A nanobody against the 8-oxo-dGTP pyrophosphatase MutT

The starting design was a nanobody that sat against MutT, a NUDIX-family enzyme from Devosiaceae, using all three CDR loops and part of its framework. The structures and effects described here came from computation, and none was measured in an experiment. Residues are numbered sequentially along each chain, not by an antibody scheme.

Target sequence: MIEKVCALPYRETSSALEVLSFLHPLAGRQFVKGTLETYEQPAIGAERELREESGLSIAASPILLGRDVIGFPPVPWHFYAFETTDLPDVSNHWTEDGGGLLFSFFWHPLDRDLNGEWHPIFHQAYRTIRASLPLIVRSDDRA

Starting nanobody: QVQLQESGGGLVQPGGSLRLSCAASGTVTLDFGAGWYRQAPGKERELVASINFFGKTNYAESVEGRFTISRDNVKNTLYLQMNSLKPEDTAMYYCRDFDTDSWGQGTQVTVSS

This is the structural model for those sequences.
């Protein structure tokens, strides 16, 4: 059974809660996602995919946002958030996978919809992200 | 289990043509984005051609104008039409799905007189 993980570095700006996204030069705009490996724990898989796709190793523990069934045919996705500070507004990452690709990273504000440059599976994923991520941030406001 | 199966390789003379096919099964649909890669002996695997969800294509400079990538979403199949083949096109050709990052097992293309 194939399952996926989705790794979502996030930050709070003065105007919006934002999630890290990227432009894949061959496939369009995406959140970081990947296939969970056999016997791999989903949180570990999310950290691995984030490192592979972005080069990031984030010290904050991943937070499970939820699980949902995405795509056609439907596949289970495990969503993990990663609290970040001091990351740049834009960045690039060379991945050696497939002979090398340059991924261009940007932050997507949660108060904006996705546009037609994103595959429909990410529109489905975004509903889960948009519903769950603010709840994690709100529960942390008690400090 | 996700599977990609390439076919259509073979031995061909310089200037000849071949059409490669890649059939996807399981959860792989190829509509997300997919590409053809090749690996010659002793070299790294390199992108040859790709097609994204919107139908936009990219080609390696060495094959542009000679190769054409296409996709049939009904048959769940990716194609590479290779014309005006040269000895330097000799390689194992691999299909890759960009959603799952899955690879096929490859099909050999040999261009030799």
């Amino acid at each position: 059974m194939i399952e996926k993980v989705c790794a979502l570095p996030y930050r709070e700006t003065s105007s919006a809660l934002e999630v890290l996204s990227f432009l894949h030069p061959l496939a369009g705009r995406q959140f970081v996602k990947g296939t969970l490996e056999t016997y791999e724990q989903p949180a570990i898989g999310a950290e691995r995919e984030l490192r592979e796709e972005s080069g990031l190793s984030i010290a904050a523990s991943p937070i499970l946002l939820g699980r949902d069934v995405i795509g056609f045919p439907p596949v289970p996705w495990h969503f993990y958030a990663f609290e970040t500070t001091d990351l740049p507004d834009v960045s690039n990452h060379w991945t050696e996978d497939g002979g090398g690709l340059l991924f261009s990273f940007f932050w997507h504000p949660l108060d904006r919809d996705l546009n037609g440059e994103w595959h429909p599976i990410f529109h489905q994923a975004y509903r889960t992200i948009r519903a769950s991520l603010p709840l994690i941030v709100r529960s942390d406001d008690r400090a | 289990q996700v599977q990609l199966q390439e076919s259509g390789g073979g031995l061909v003379q310089p200037g000849g043509s071949l059409r490669l096919s890649c059939a996807a099964s399981g959860t792989v649909t190829l509509d997300f984005g997919a590409g053809w890669y090749r690996q010659a002996p002793g070299k790294e695997r390199e992108l040859v051609a790709s097609i994204n969800f919107f139908g936009k294509t990219n080609y390696a400079e060495s094959v542009e104008g000679r190769f054409t990538i296409s996709r049939d979403n009904v048959k769940n199949t990716l194609y590479l039409q290779m014309n005006s083949l040269k000895p330097e096109d000799t390689a194992m050709y691999y299909c890759r799905d960009f959603d799952t990052d899955s690879w096929g097992q490859g099909t050999q293309v040999t261009v030799s007189s």

In CDR1, Phe32 lay among the target's Ala27, Gln30, Lys33, His119, Ile121 and Phe122. In CDR2, Phe53 and Phe54 covered the target loop leading from Gly116 to Pro120. The nanobody's Leu47, Ser50, Asn58 and Phe98 gathered around target Leu26, while its framework Tyr37 and Trp103 met target Gly98. CDR3 supplied charges: Arg96 paired with target Asp97, Asp99 paired with target Lys4 and Lys33, and Asp101 lay near the like-charged Glu53 and Asp97. Each mutant carried one swap in the nanobody and was compared with the parent, the best design up to that point.

With Phe53Asn in CDR2, predicted affinity fell sharply. The phenyl ring had rested against target His119 and Pro120, whereas the mutant could not be placed reliably on the target. Histidine and proline rings make good partners for an aromatic face, which a small polar amide probably could not replace.

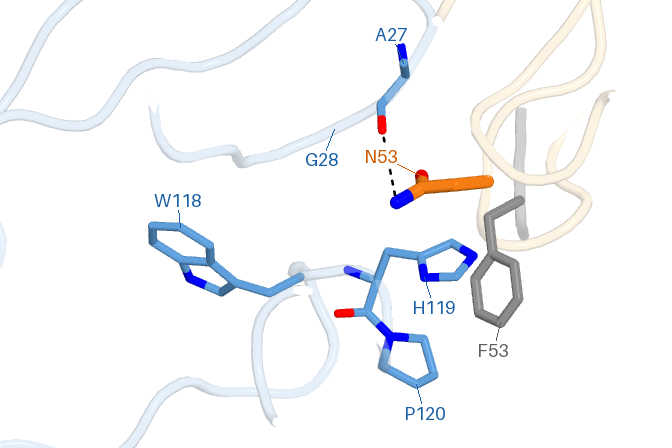
Phe53Asn near target His119 and Pro120, with the old side chain in gray, the new one in orange and target residues in blue. Each close-up shows one of several predicted models, with close polar atoms joined by dashes; a bond that most other predictions lack is treated as absent in the text.

Thr27Ala in CDR1 left predicted affinity essentially unchanged. Threonine had touched target Pro73, and alanine touched target Ile2 instead. One small contact apparently did as well as the other, and the parent was kept.

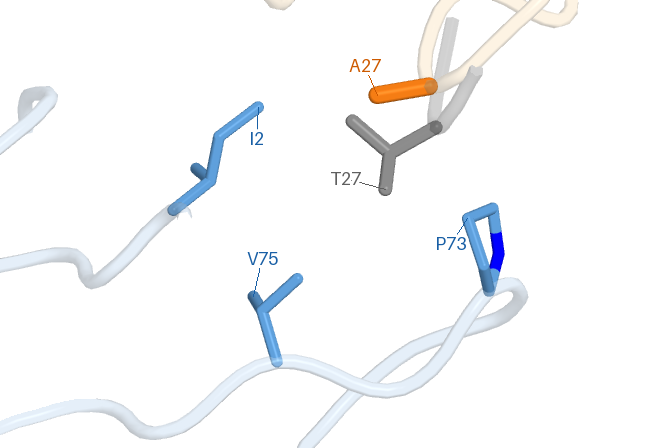
Thr27Ala with target Ile2, Pro73 and Val75.

Thr29Gln, also in CDR1, came out ahead in the prediction. Threonine had only grazed target Phe72 and Pro73, while glutamine settled against Pro73. Its longer side chain probably closed a gap, since even a polar residue can lay its methylene groups against a proline ring. This mutant became the parent.

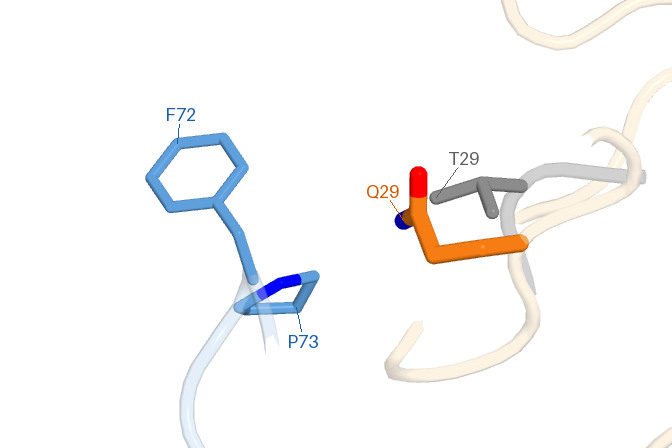
Thr29Gln beside target Phe72 and Pro73.

Phe32Ser was expected to reduce affinity greatly. In the parent, this CDR1 ring nestled among target Ala27, His119, Ile121 and Phe122, and with serine no dependable binding arrangement emerged. A short hydroxyl side chain would presumably leave this largely nonpolar site unfilled.

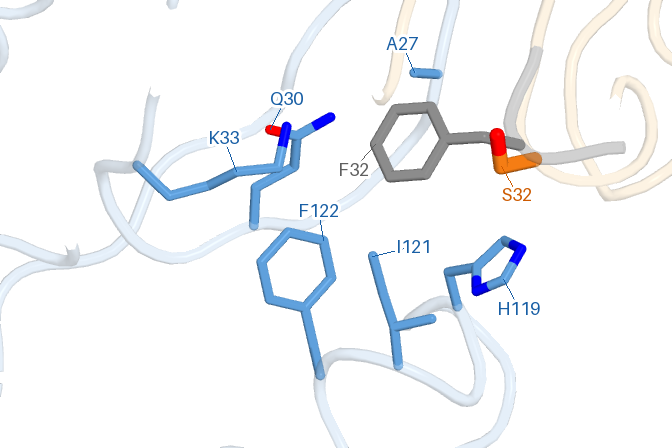
Phe32Ser amid target Ala27, His119, Ile121 and Phe122.

Ser50Ala in CDR2 finished level with the parent in the prediction. Both residues touched target Leu26, and in the mutant the nanobody's Asn58 also met that leucine. The hydroxyl seemed dispensable, but removing it brought no advantage, so serine stayed.

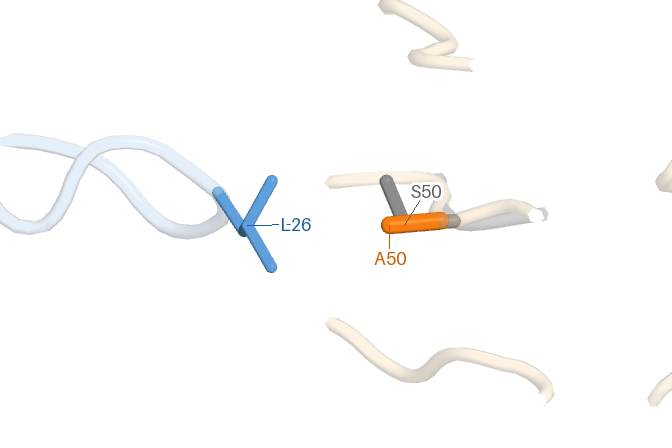
Ser50Ala next to target Leu26.

Phe32Leu came out far behind in the prediction. The ring's contacts with target Ala27, His119, Ile121 and Phe122 gave way to an uncertain placement of the nanobody. Leucine is hydrophobic but smaller and branched, which suggested that nonpolar character alone did not satisfy the site.

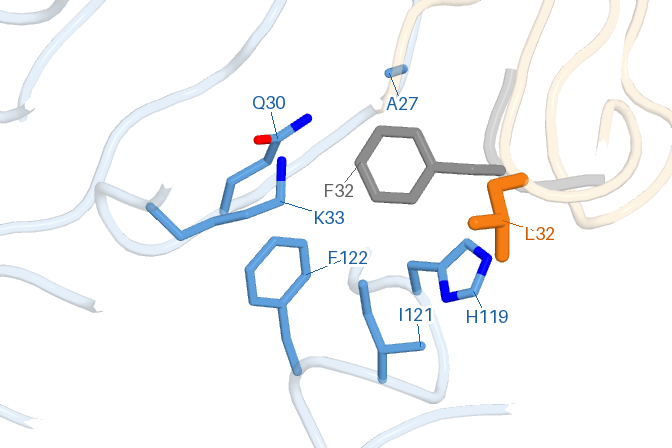
Phe32Leu with target Ala27, His119, Ile121 and Phe122.

Predicted affinity fell with Phe53Leu. Leucine kept contact with target His119 but exchanged Pro120 for Glu117, and the nanobody shifted. Its Asp31 now touched and hydrogen-bonded to His119, and its Gln29 left Pro73 to hydrogen-bond with the backbone of target Phe72. The framework contacts of Tyr37 with target Gly98 and Leu47 with target Leu26 were lost. Leucine apparently preserved an interface where asparagine had not, but the new hydrogen bonds did not seem to repay the lost packing.

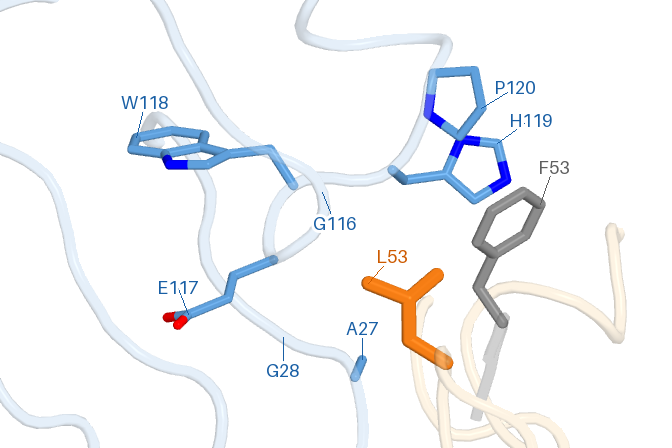
Phe53Leu near target Glu117, His119 and Pro120.

For Phe32Met, predicted affinity dropped steeply. Methionine is large and flexible, yet it yielded no trustworthy complex in place of the ring's fit against target Ala27, His119, Ile121 and Phe122. Together with serine and leucine, it pointed to a need for a flat, rigid aromatic group.

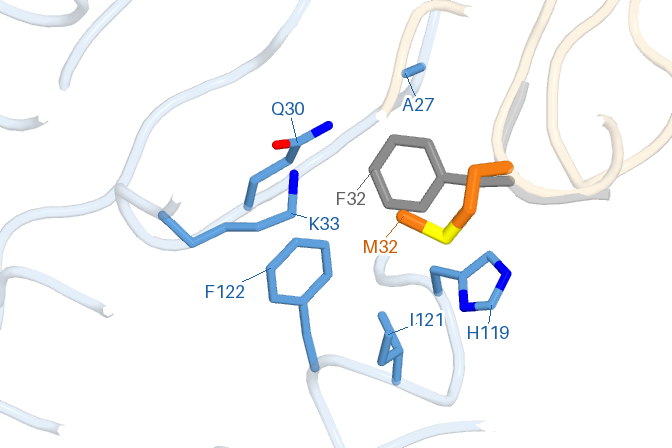
Phe32Met among target Ala27, His119, Ile121 and Phe122.

Arg96Tyr in CDR3 made little difference to predicted affinity. The salt bridge to target Asp97 disappeared, but tyrosine lay against target Gly98 and hydrogen-bonded to its backbone. The nanobody's Asp101 also bonded to that backbone, touched Asp97 and no longer lay near Glu53, while its Phe98 reached target His24. These changes may have offset the lost ion pair, and the parent was retained.

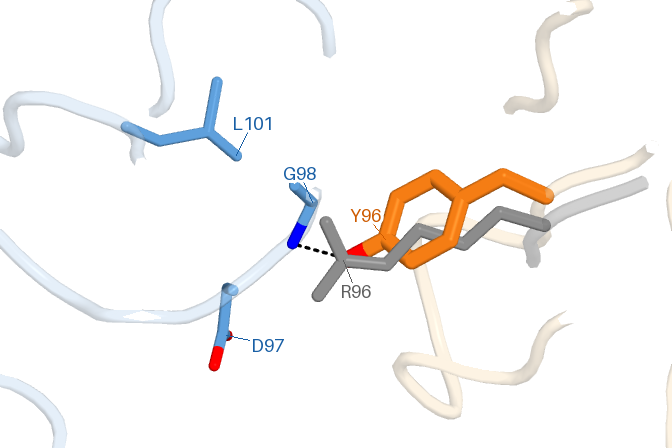
Arg96Tyr with target Asp97, Gly98 and Leu101.

Arg96Thr likewise came out about even in the prediction, and was not carried forward. Threonine gave up the salt bridge and made no lasting contact of its own. However, the nanobody's Tyr37 gained a hydrogen bond to the backbone of target Gly98, and its Asp101 was again clear of target Glu53. The ion pair thus looked replaceable when neighbors compensated.

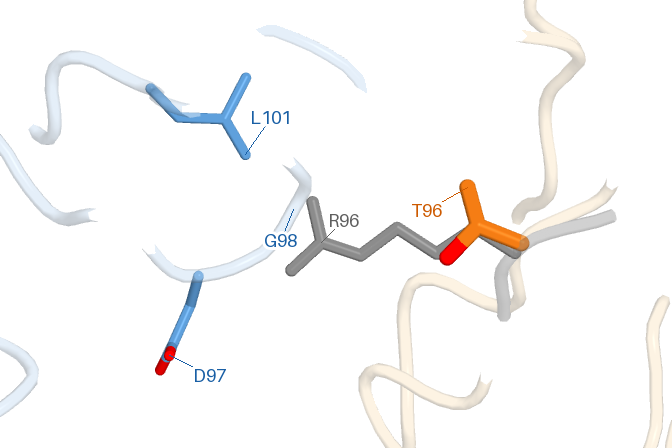
Arg96Thr with target Asp97, Gly98 and Leu101.

Thr100Leu in CDR3 was expected neither to enhance nor to reduce affinity appreciably. Threonine had no consistent partner, and leucine only brushed target Ile2, Lys4 and Thr35. The added nonpolar surface probably stayed too exposed to help, and threonine remained.

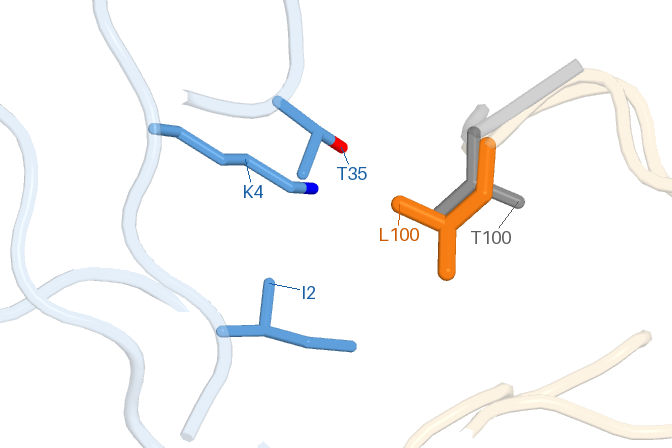
Thr100Leu near target Ile2, Lys4 and Thr35.

Arg96Gly came out behind in the prediction. Like threonine, glycine lost the salt bridge to target Asp97 and made no stable contact, but here no compensating interactions appeared. Glycine may also have loosened the base of CDR3, an effect that contacts alone would not reveal.

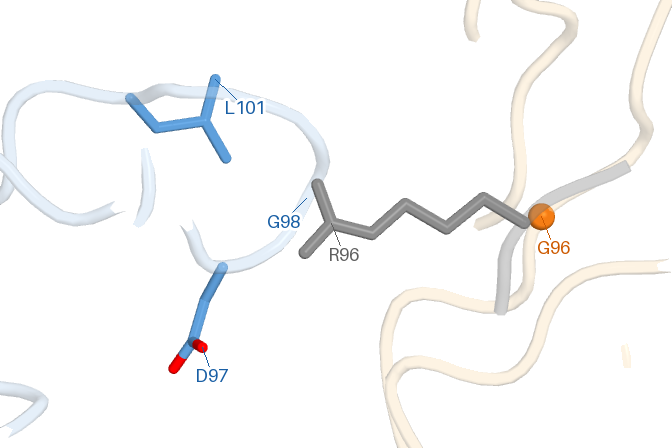
Arg96Gly with target Asp97, Gly98 and Leu101.

Phe53Gln lowered predicted affinity drastically. The packing against target His119 and Pro120 was replaced by no well-defined complex. Glutamine's extra length over asparagine did not help, suggesting that the site needed a nonpolar surface, supplied partly by leucine and better by phenylalanine.

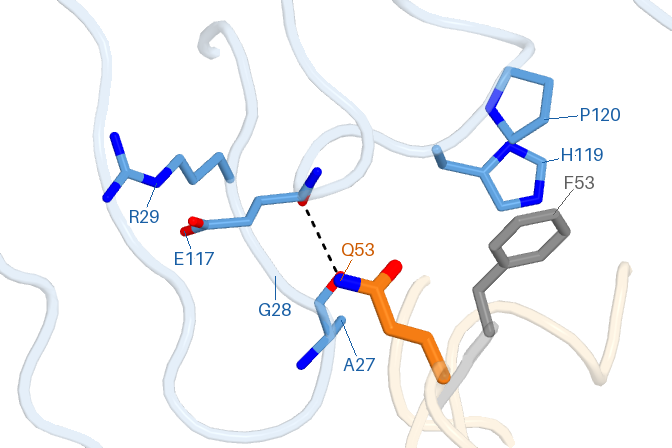
Phe53Gln near target His119 and Pro120.

Phe98Ile in CDR3 was expected to reduce affinity. Phenylalanine had covered target Leu26 and Ala27, whereas isoleucine touched His24 and Leu26. The nanobody's Arg96 also lost its salt bridge to target Asp97, although its Asp101 escaped the like charge of Glu53. The branched side chain probably fitted the patch less well and disturbed the rest of the loop.

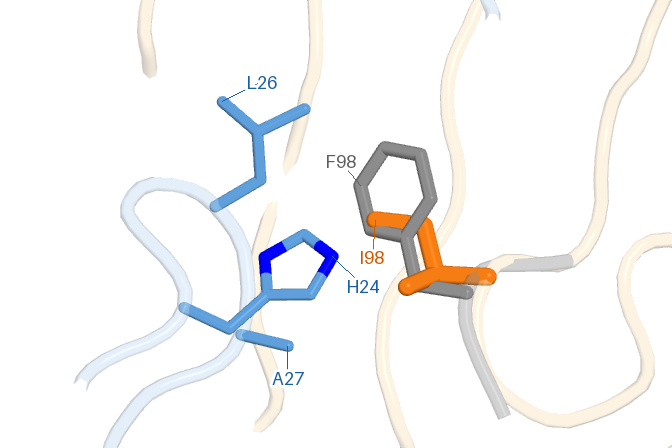
Phe98Ile beside target His24, Leu26 and Ala27.

With Phe54Trp in CDR2, predicted affinity rose. Phenylalanine had lain against target Gly116 and Glu117. Tryptophan extended across Glu117, Trp118 and His119 and hydrogen-bonded to the backbone of Gly116. The indole offers both a broader face and an NH donor, which probably suited a loop with an accessible backbone carbonyl. The swap was kept.

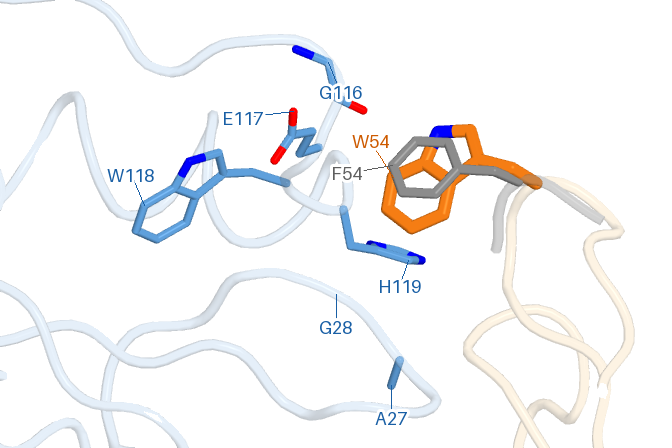
Phe54Trp along target Gly116, Glu117, Trp118 and His119.

The best design overall therefore combined Thr29Gln and Phe54Trp. It came out far ahead of the starting nanobody in the prediction, with a confidently modelled interface.

Final nanobody: QVQLQESGGGLVQPGGSLRLSCAASGTVQLDFGAGWYRQAPGKERELVASINFWGKTNYAESVEGRFTISRDNVKNTLYLQMNSLKPEDTAMYYCRDFDTDSWGQGTQVTVSS

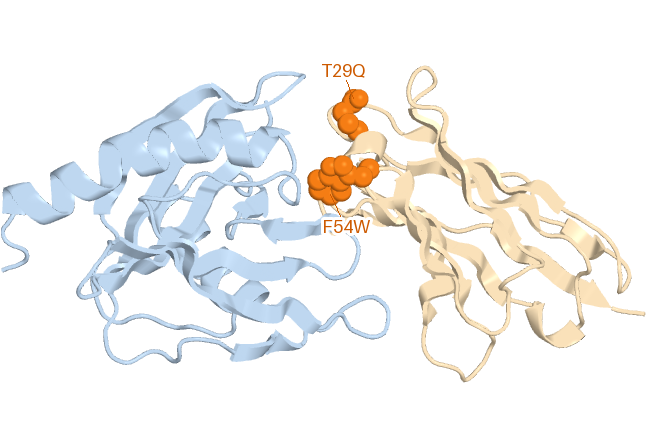
The final complex, with the target in pale blue, the nanobody in pale orange and the side chains that differ from the start as orange spheres.

For this target, the predictions favored an interface built on aromatic side chains. The most sensitive binder positions were Phe32, among target Ala27, His119, Ile121 and Phe122, and Phe53, against His119 and Pro120. Phe98 was also preferred over target Leu26 and Ala27. The gains came from tryptophan at binder position 54, which added packing and a backbone hydrogen bond, and glutamine at 29, which reached target Pro73.

Binder positions 27, 50 and 100 tolerated the swaps tried, and 96 accepted arginine, tyrosine or threonine. The salt bridges from Asp99 to target Lys4 and Lys33 persisted, but their importance was not tested. The predictions argued against glycine at 96 and against replacing the rings at 32, 53 or 98 with the nonaromatic side chains tried, even hydrophobic ones.